User: The target is a bacterial RNA-binding protein, or possibly one domain of it, and the binder is an 83-residue minibinder.

Target: MTITHSLKILPQYFAAVTEGRKTFEIRKNDRGFHEGDFIVLREWNGQEFTGGEIAKRITYITDFEQQPGFVVMGFQ

Starting binder: GLSIDQMFDELEAILEEVLPPEDVAKMVKMMPKRRARGKRLFAERVAAAGNNLSPAEERKLRSDIVYDLMNEIENKVFAGEDD

Where do they meet?

Expert: The binder's helices lie across target strands bearing F24, I26, Y60, F70 and V72, bordered by loops and by a helix carrying Y13. All structures and binding changes here come from computation, with nothing measured at the bench. Each trial is compared with the current lead, initially the starting binder.

User: What does D23A/E74M/F78D do?

Expert: It is predicted to bind worse and is dropped. In the lead, binder E74 forms a salt bridge with target K22, F78 rests on target Y13, K22 and F24, and D23 grazes target R21. The variant cannot be placed reliably. Losing the salt bridge and trading a ring for a charge could both hurt, but no swap is isolated.

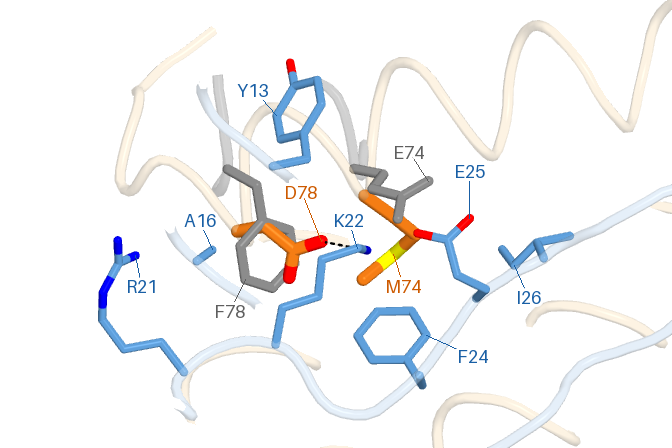
F78D and E74M near target Y13, K22 and F24, with old side chains gray, new ones orange and target residues blue. Only one of the repeated predictions is pictured each time, with dashes for its possible hydrogen bonds; the text goes by what most predictions agree on, which may be fewer bonds.

User: What about M7I/I14N?

Expert: The pair is predicted to be harmless, without gain, so the lead stays. Binder M7 skims target F64, whereas I7 meets target Q67 and F70. N14 keeps isoleucine's contacts with target Y60, T62 and V72 and adds a hydrogen bond to that tyrosine. Other contacts come and go, perhaps balancing out.

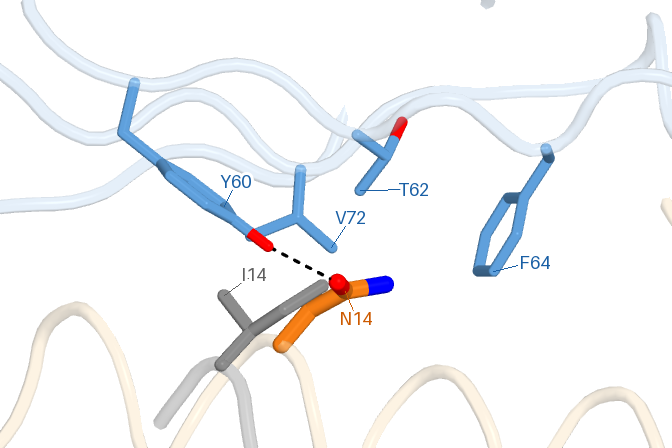
I14N beside target Y60, T62 and V72.

User: And G1H?

Expert: Predicted binding is about the same, and the swap is left out. Neither residue at this end of the binder makes steady contact with the target.

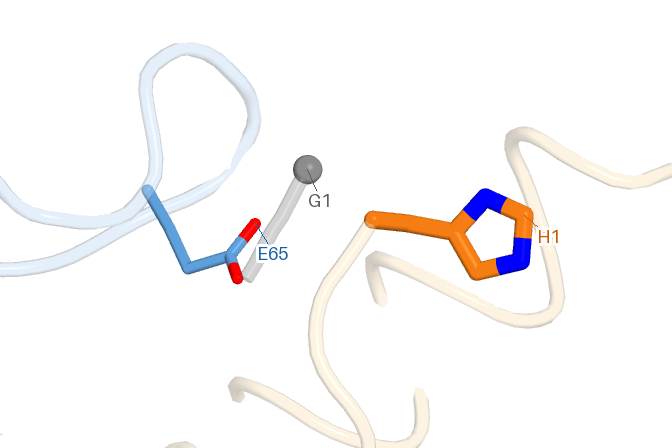
G1H with target E65.

User: How does L2V/L19Y fare?

Expert: It is predicted to be harmful and is dropped. Both leucines sit in binder loops, L2 against target F64 and L19 against target F24. Valine may be too short or tyrosine too bulky, but the variant's placement is too uncertain to tell.

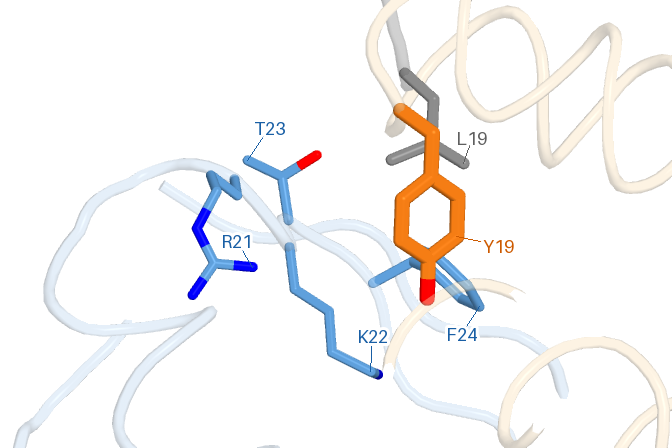
L19Y, overlaid on the earlier design's pose, near target R21, T23 and F24.

User: What happens with L15Y?

Expert: This variant is predicted to bind far worse, so leucine stays. L15, in the binder's first helix, lies against target F24. No dependable arrangement emerges with tyrosine, suggesting that its larger ring and polar hydroxyl fit this nonpolar spot poorly.

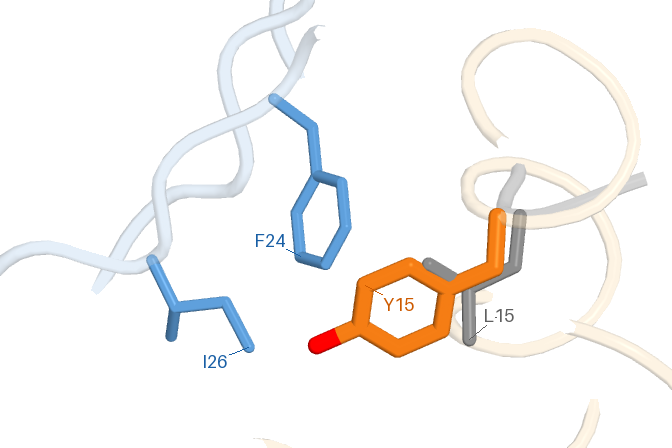
L15Y, overlaid on the earlier design's pose, beside target F24 and I26.

User: And L19A/N75A?

Expert: It is predicted to bind better and becomes the current lead. Where binder L19 pressed on target F24, A19 only brushes target T23 and F24. In the third helix, N75 hydrogen-bonded to target Y13, and A75 does so through its backbone. Binder E74 also loses some packing. Smaller side chains may ease crowding, but the contacts do not explain the gain.

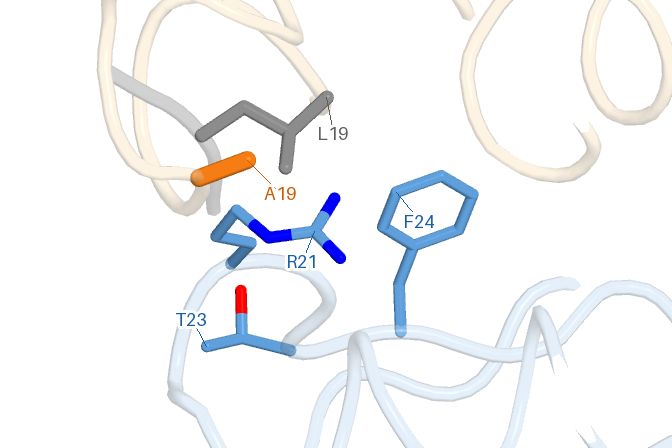
L19A near target R21, T23 and F24.

User: What does E10R do?

Expert: The swap is predicted to be neutral and is not kept. Glutamate and arginine both lean on target F64 from the binder's first helix, so this contact survives the charge reversal.

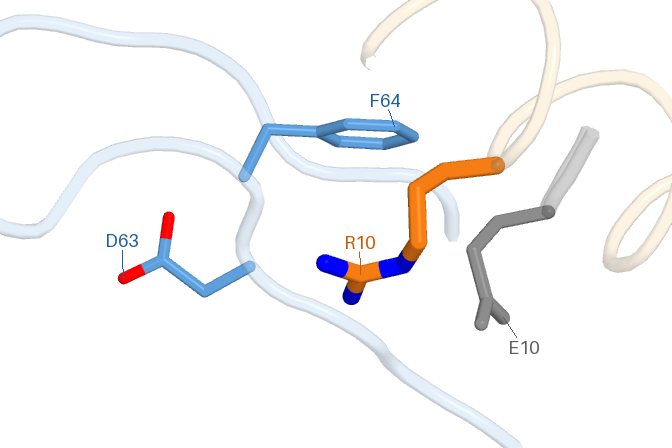
E10R beside target D63 and F64.

User: How about V66Y?

Expert: It is predicted to be very harmful, and valine stays. V66, in the binder's third helix, sits against target F70. The tyrosine variant has no trustworthy placement, possibly because a space suited to valine cannot take a large ring.

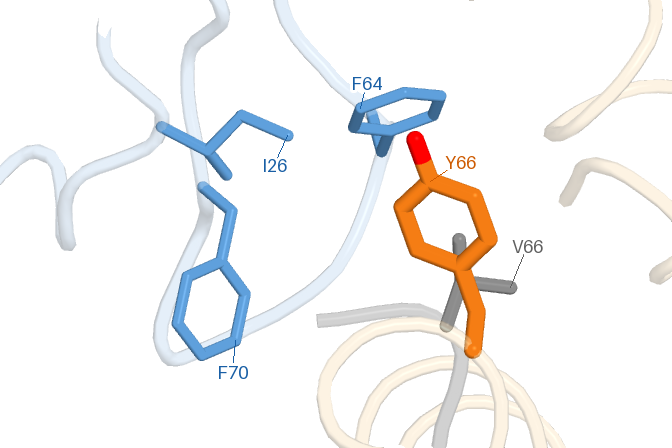
V66Y near target I26, F64 and F70.

User: What comes of L11M/E17K/N71Q?

Expert: Together they are predicted to be helpful, giving a new lead. In the binder's first helix, L11 touched target F64, while M11 reaches target I26, F64, F70 and V72, as suits a flexible nonpolar chain. E17 had no steady partner, but K17 lies along target Y60 and hydrogen-bonds to it. Binder position 71 stays in faint contact. Methionine's fit is a plausible cause, though the trial cannot divide the credit.

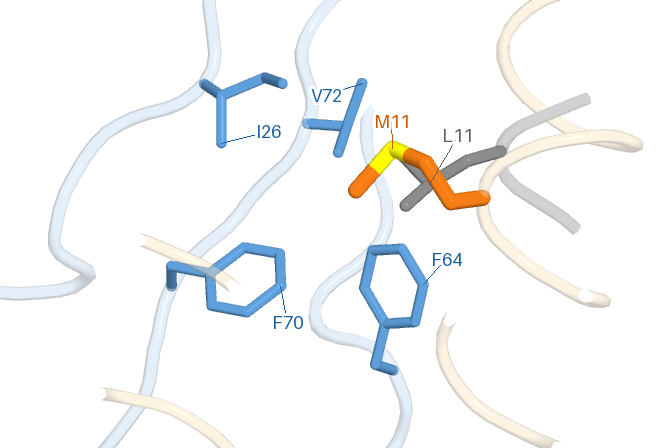
L11M among target I26, F64, F70 and V72.

User: And E10F/M11K/E74L?

Expert: This combination is predicted to bind far worse and is dropped. Its position on the target is uncertain, but the lead offers clues. M11K would put a charge into the hydrophobic cluster around target F70, E74L removes the salt bridge to target K22, and E10F adds bulk beside target F64. Any of these could contribute.

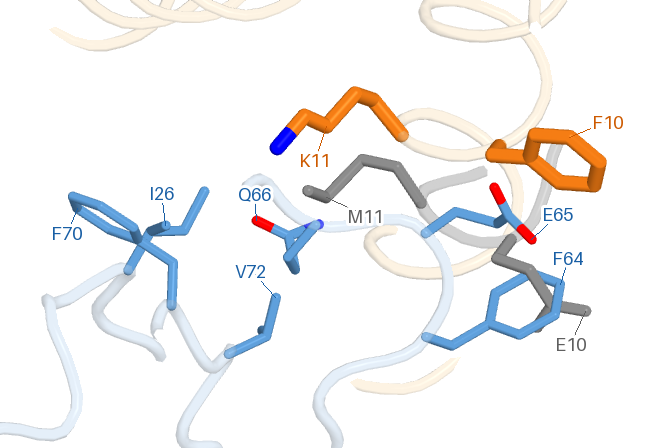
M11K and E10F near target I26, F64, F70 and V72.

User: What about M27F?

Expert: Predicted binding hardly moves, so methionine stays. Both side chains reach target F24 from the binder's second helix, suggesting that either hydrophobic shape serves here.

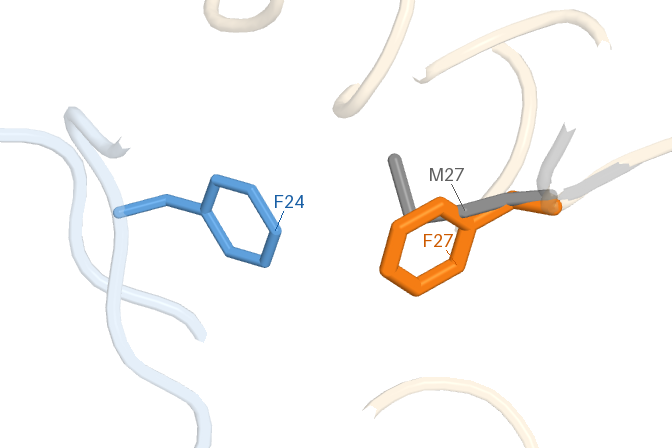
M27F beside target F24.

User: How does Y67I fare?

Expert: It is predicted to bind far worse, and the lead holds. From the binder's third helix, Y67 spans target I26, R27, K28 and F70, while isoleucine retains only the last two. Contacts with target F64 and Y60 are also lost elsewhere. The broad ring probably covers a surface that a shorter, branched chain cannot.

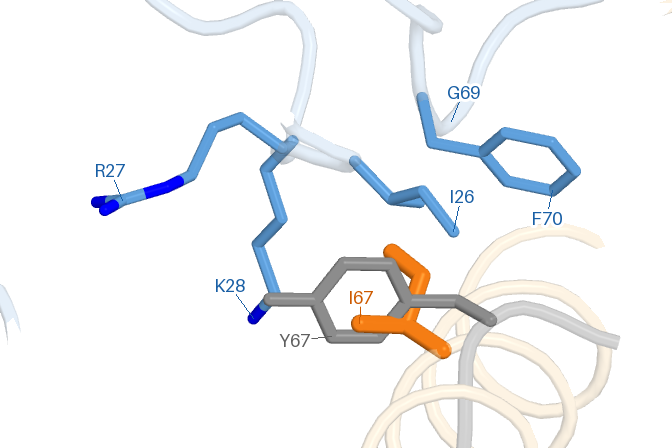
Y67I with target I26, R27, K28 and F70.

User: And S63N?

Expert: The swap is predicted to be harmless but is not carried forward. Binder S63, in the third helix, touches target F70. Asparagine instead meets target G69 and hydrogen-bonds to the backbone of target P68. Contacts lost at target Y60 may offset that bond.

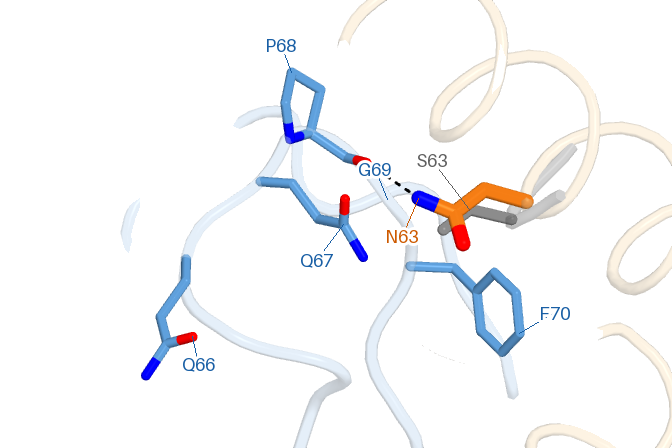
S63N near target P68, G69 and F70.

User: What does L2K do?

Expert: It is predicted to bind about as well, leaving the lead unchanged. The binder's opening loop trades leucine's packing against target F64 for a hydrogen bond to that residue's backbone, apparently an even exchange.

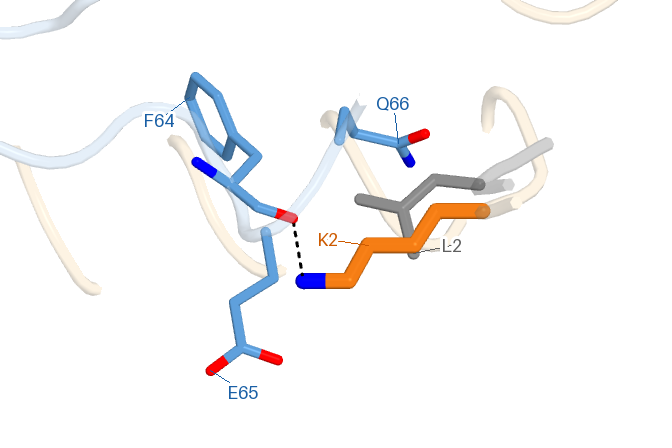
L2K beside target F64, E65 and Q66.

User: How about E10K?

Expert: This swap is predicted to be helpful and joins the current lead. Binder K10 keeps glutamate's packing against target F64 and adds a hydrogen bond to its backbone, although some contacts with target Y60 disappear. Positive charge may suit nearby target E65, but arginine gave no gain on an earlier lead, so lysine's particular geometry may matter more.

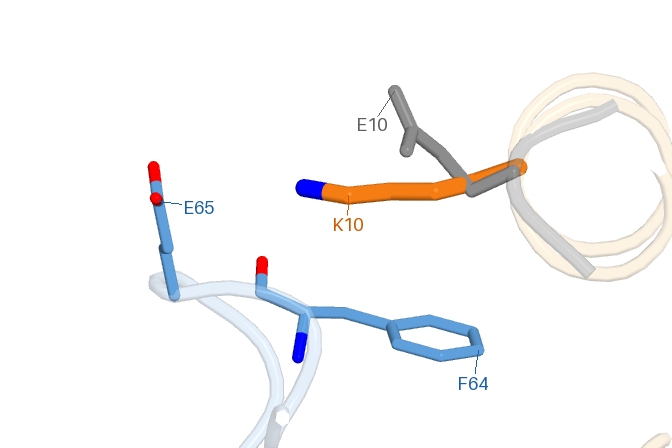
E10K beside target F64 and E65.

User: And D23I?

Expert: The variant is predicted to bind better and takes over as the current lead. In the binder's second helix, D23 hardly reached target R21. Now both I23 and binder P20 rest against it, while a few contacts elsewhere lapse. Arginine has a hydrocarbon stem beneath its charged tip, which may explain why a nonpolar neighbour suits it.

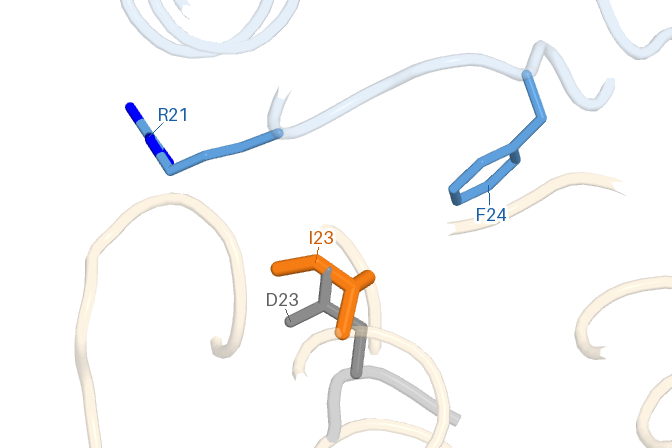
D23I near target R21 and F24.

User: What happens with F78Y?

Expert: No real change in binding is predicted, so phenylalanine stays. From the binder's third helix, either ring contacts target Y13, A16, R21, K22 and F24. Tyrosine also reaches target Q12 and hydrogen-bonds to the backbone of target R21, but binder I23 loses its hold on that arginine, perhaps cancelling the benefit.

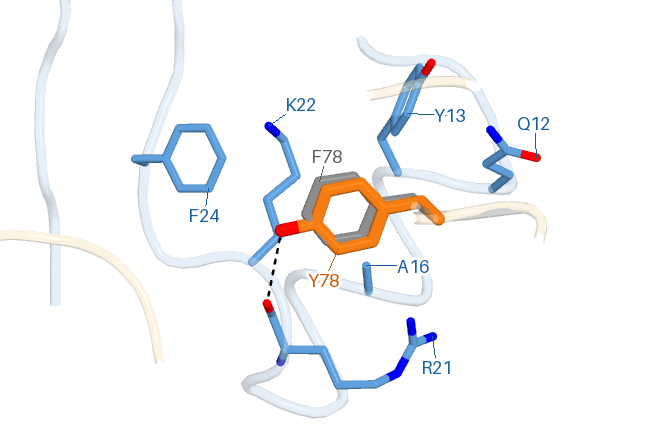
F78Y among target Q12, Y13, A16, R21, K22 and F24.

User: And I23L/S63N/F78L?

Expert: The set is predicted to be harmful and is dropped. Binder L78 keeps only target Y13 and A16 of the ring's partners, and position 23 shifts from target R21 to F24. N63 again bonds to the backbone of target P68. Since S63N alone was neutral on an earlier lead, the leucines are the likelier culprits, though neither is tested separately.

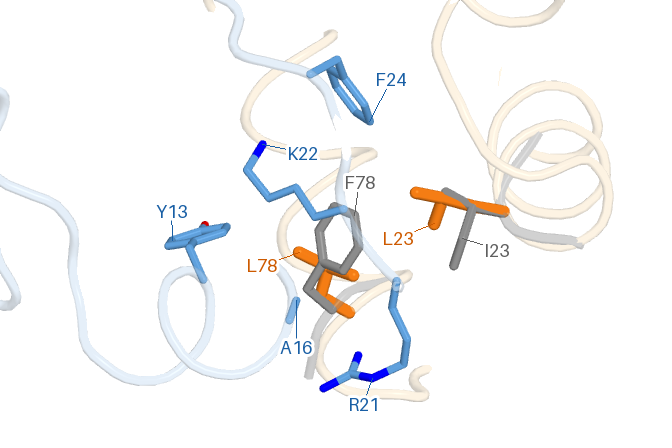
F78L and I23L near target Y13, A16, R21 and F24.

User: Which design ranks best overall?

Expert: The one carrying E10K/L11M/E17K/L19A/D23I/N71Q/N75A: GLSIDQMFDKMEAILEKVAPPEIVAKMVKMMPKRRARGKRLFAERVAAAGNNLSPAEERKLRSDIVYDLMQEIEAKVFAGEDD

It is predicted to bind far better than the start, and its interface is modelled with confidence. Salt bridges flank the hydrophobic centre, joining binder K10, D64 and E74 to target E65, K28 and K22, respectively.

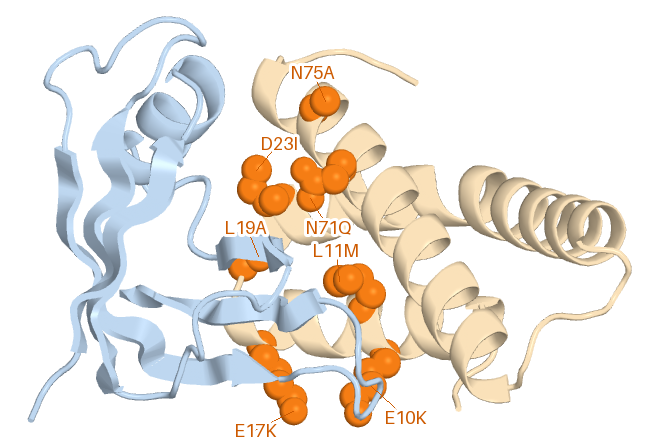
The whole final complex, with the target pale blue, the binder pale orange and side chains that differ from the start as orange spheres.

User: What does this target want from a binder?

Expert: The predictions favor well-fitted nonpolar side chains over target F24, I26, F64, F70 and V72. On the binder, that means leucine at 15, compact valine at 66 and probably flexible methionine at 11, whose gain came with other swaps. They also favor broad aromatic rings at binder 67 and 78, with tyrosine at the first and either phenylalanine or tyrosine at the second.

At the rim, they favor binder K10 beside target F64 and E65, and binder I23 against target R21. Alanines at binder 19 and 75, lysine at 17 and the E74 salt bridge have support only from combined swaps. Binder positions 1, 2, 27 and 63 tolerate the single swaps tried.

The clearest things to avoid in the binder are tyrosine at 15 or 66 and shrinking Y67 to isoleucine. Combined trials also argue, less directly, against a charge at 11 or the loss of the ring at 78.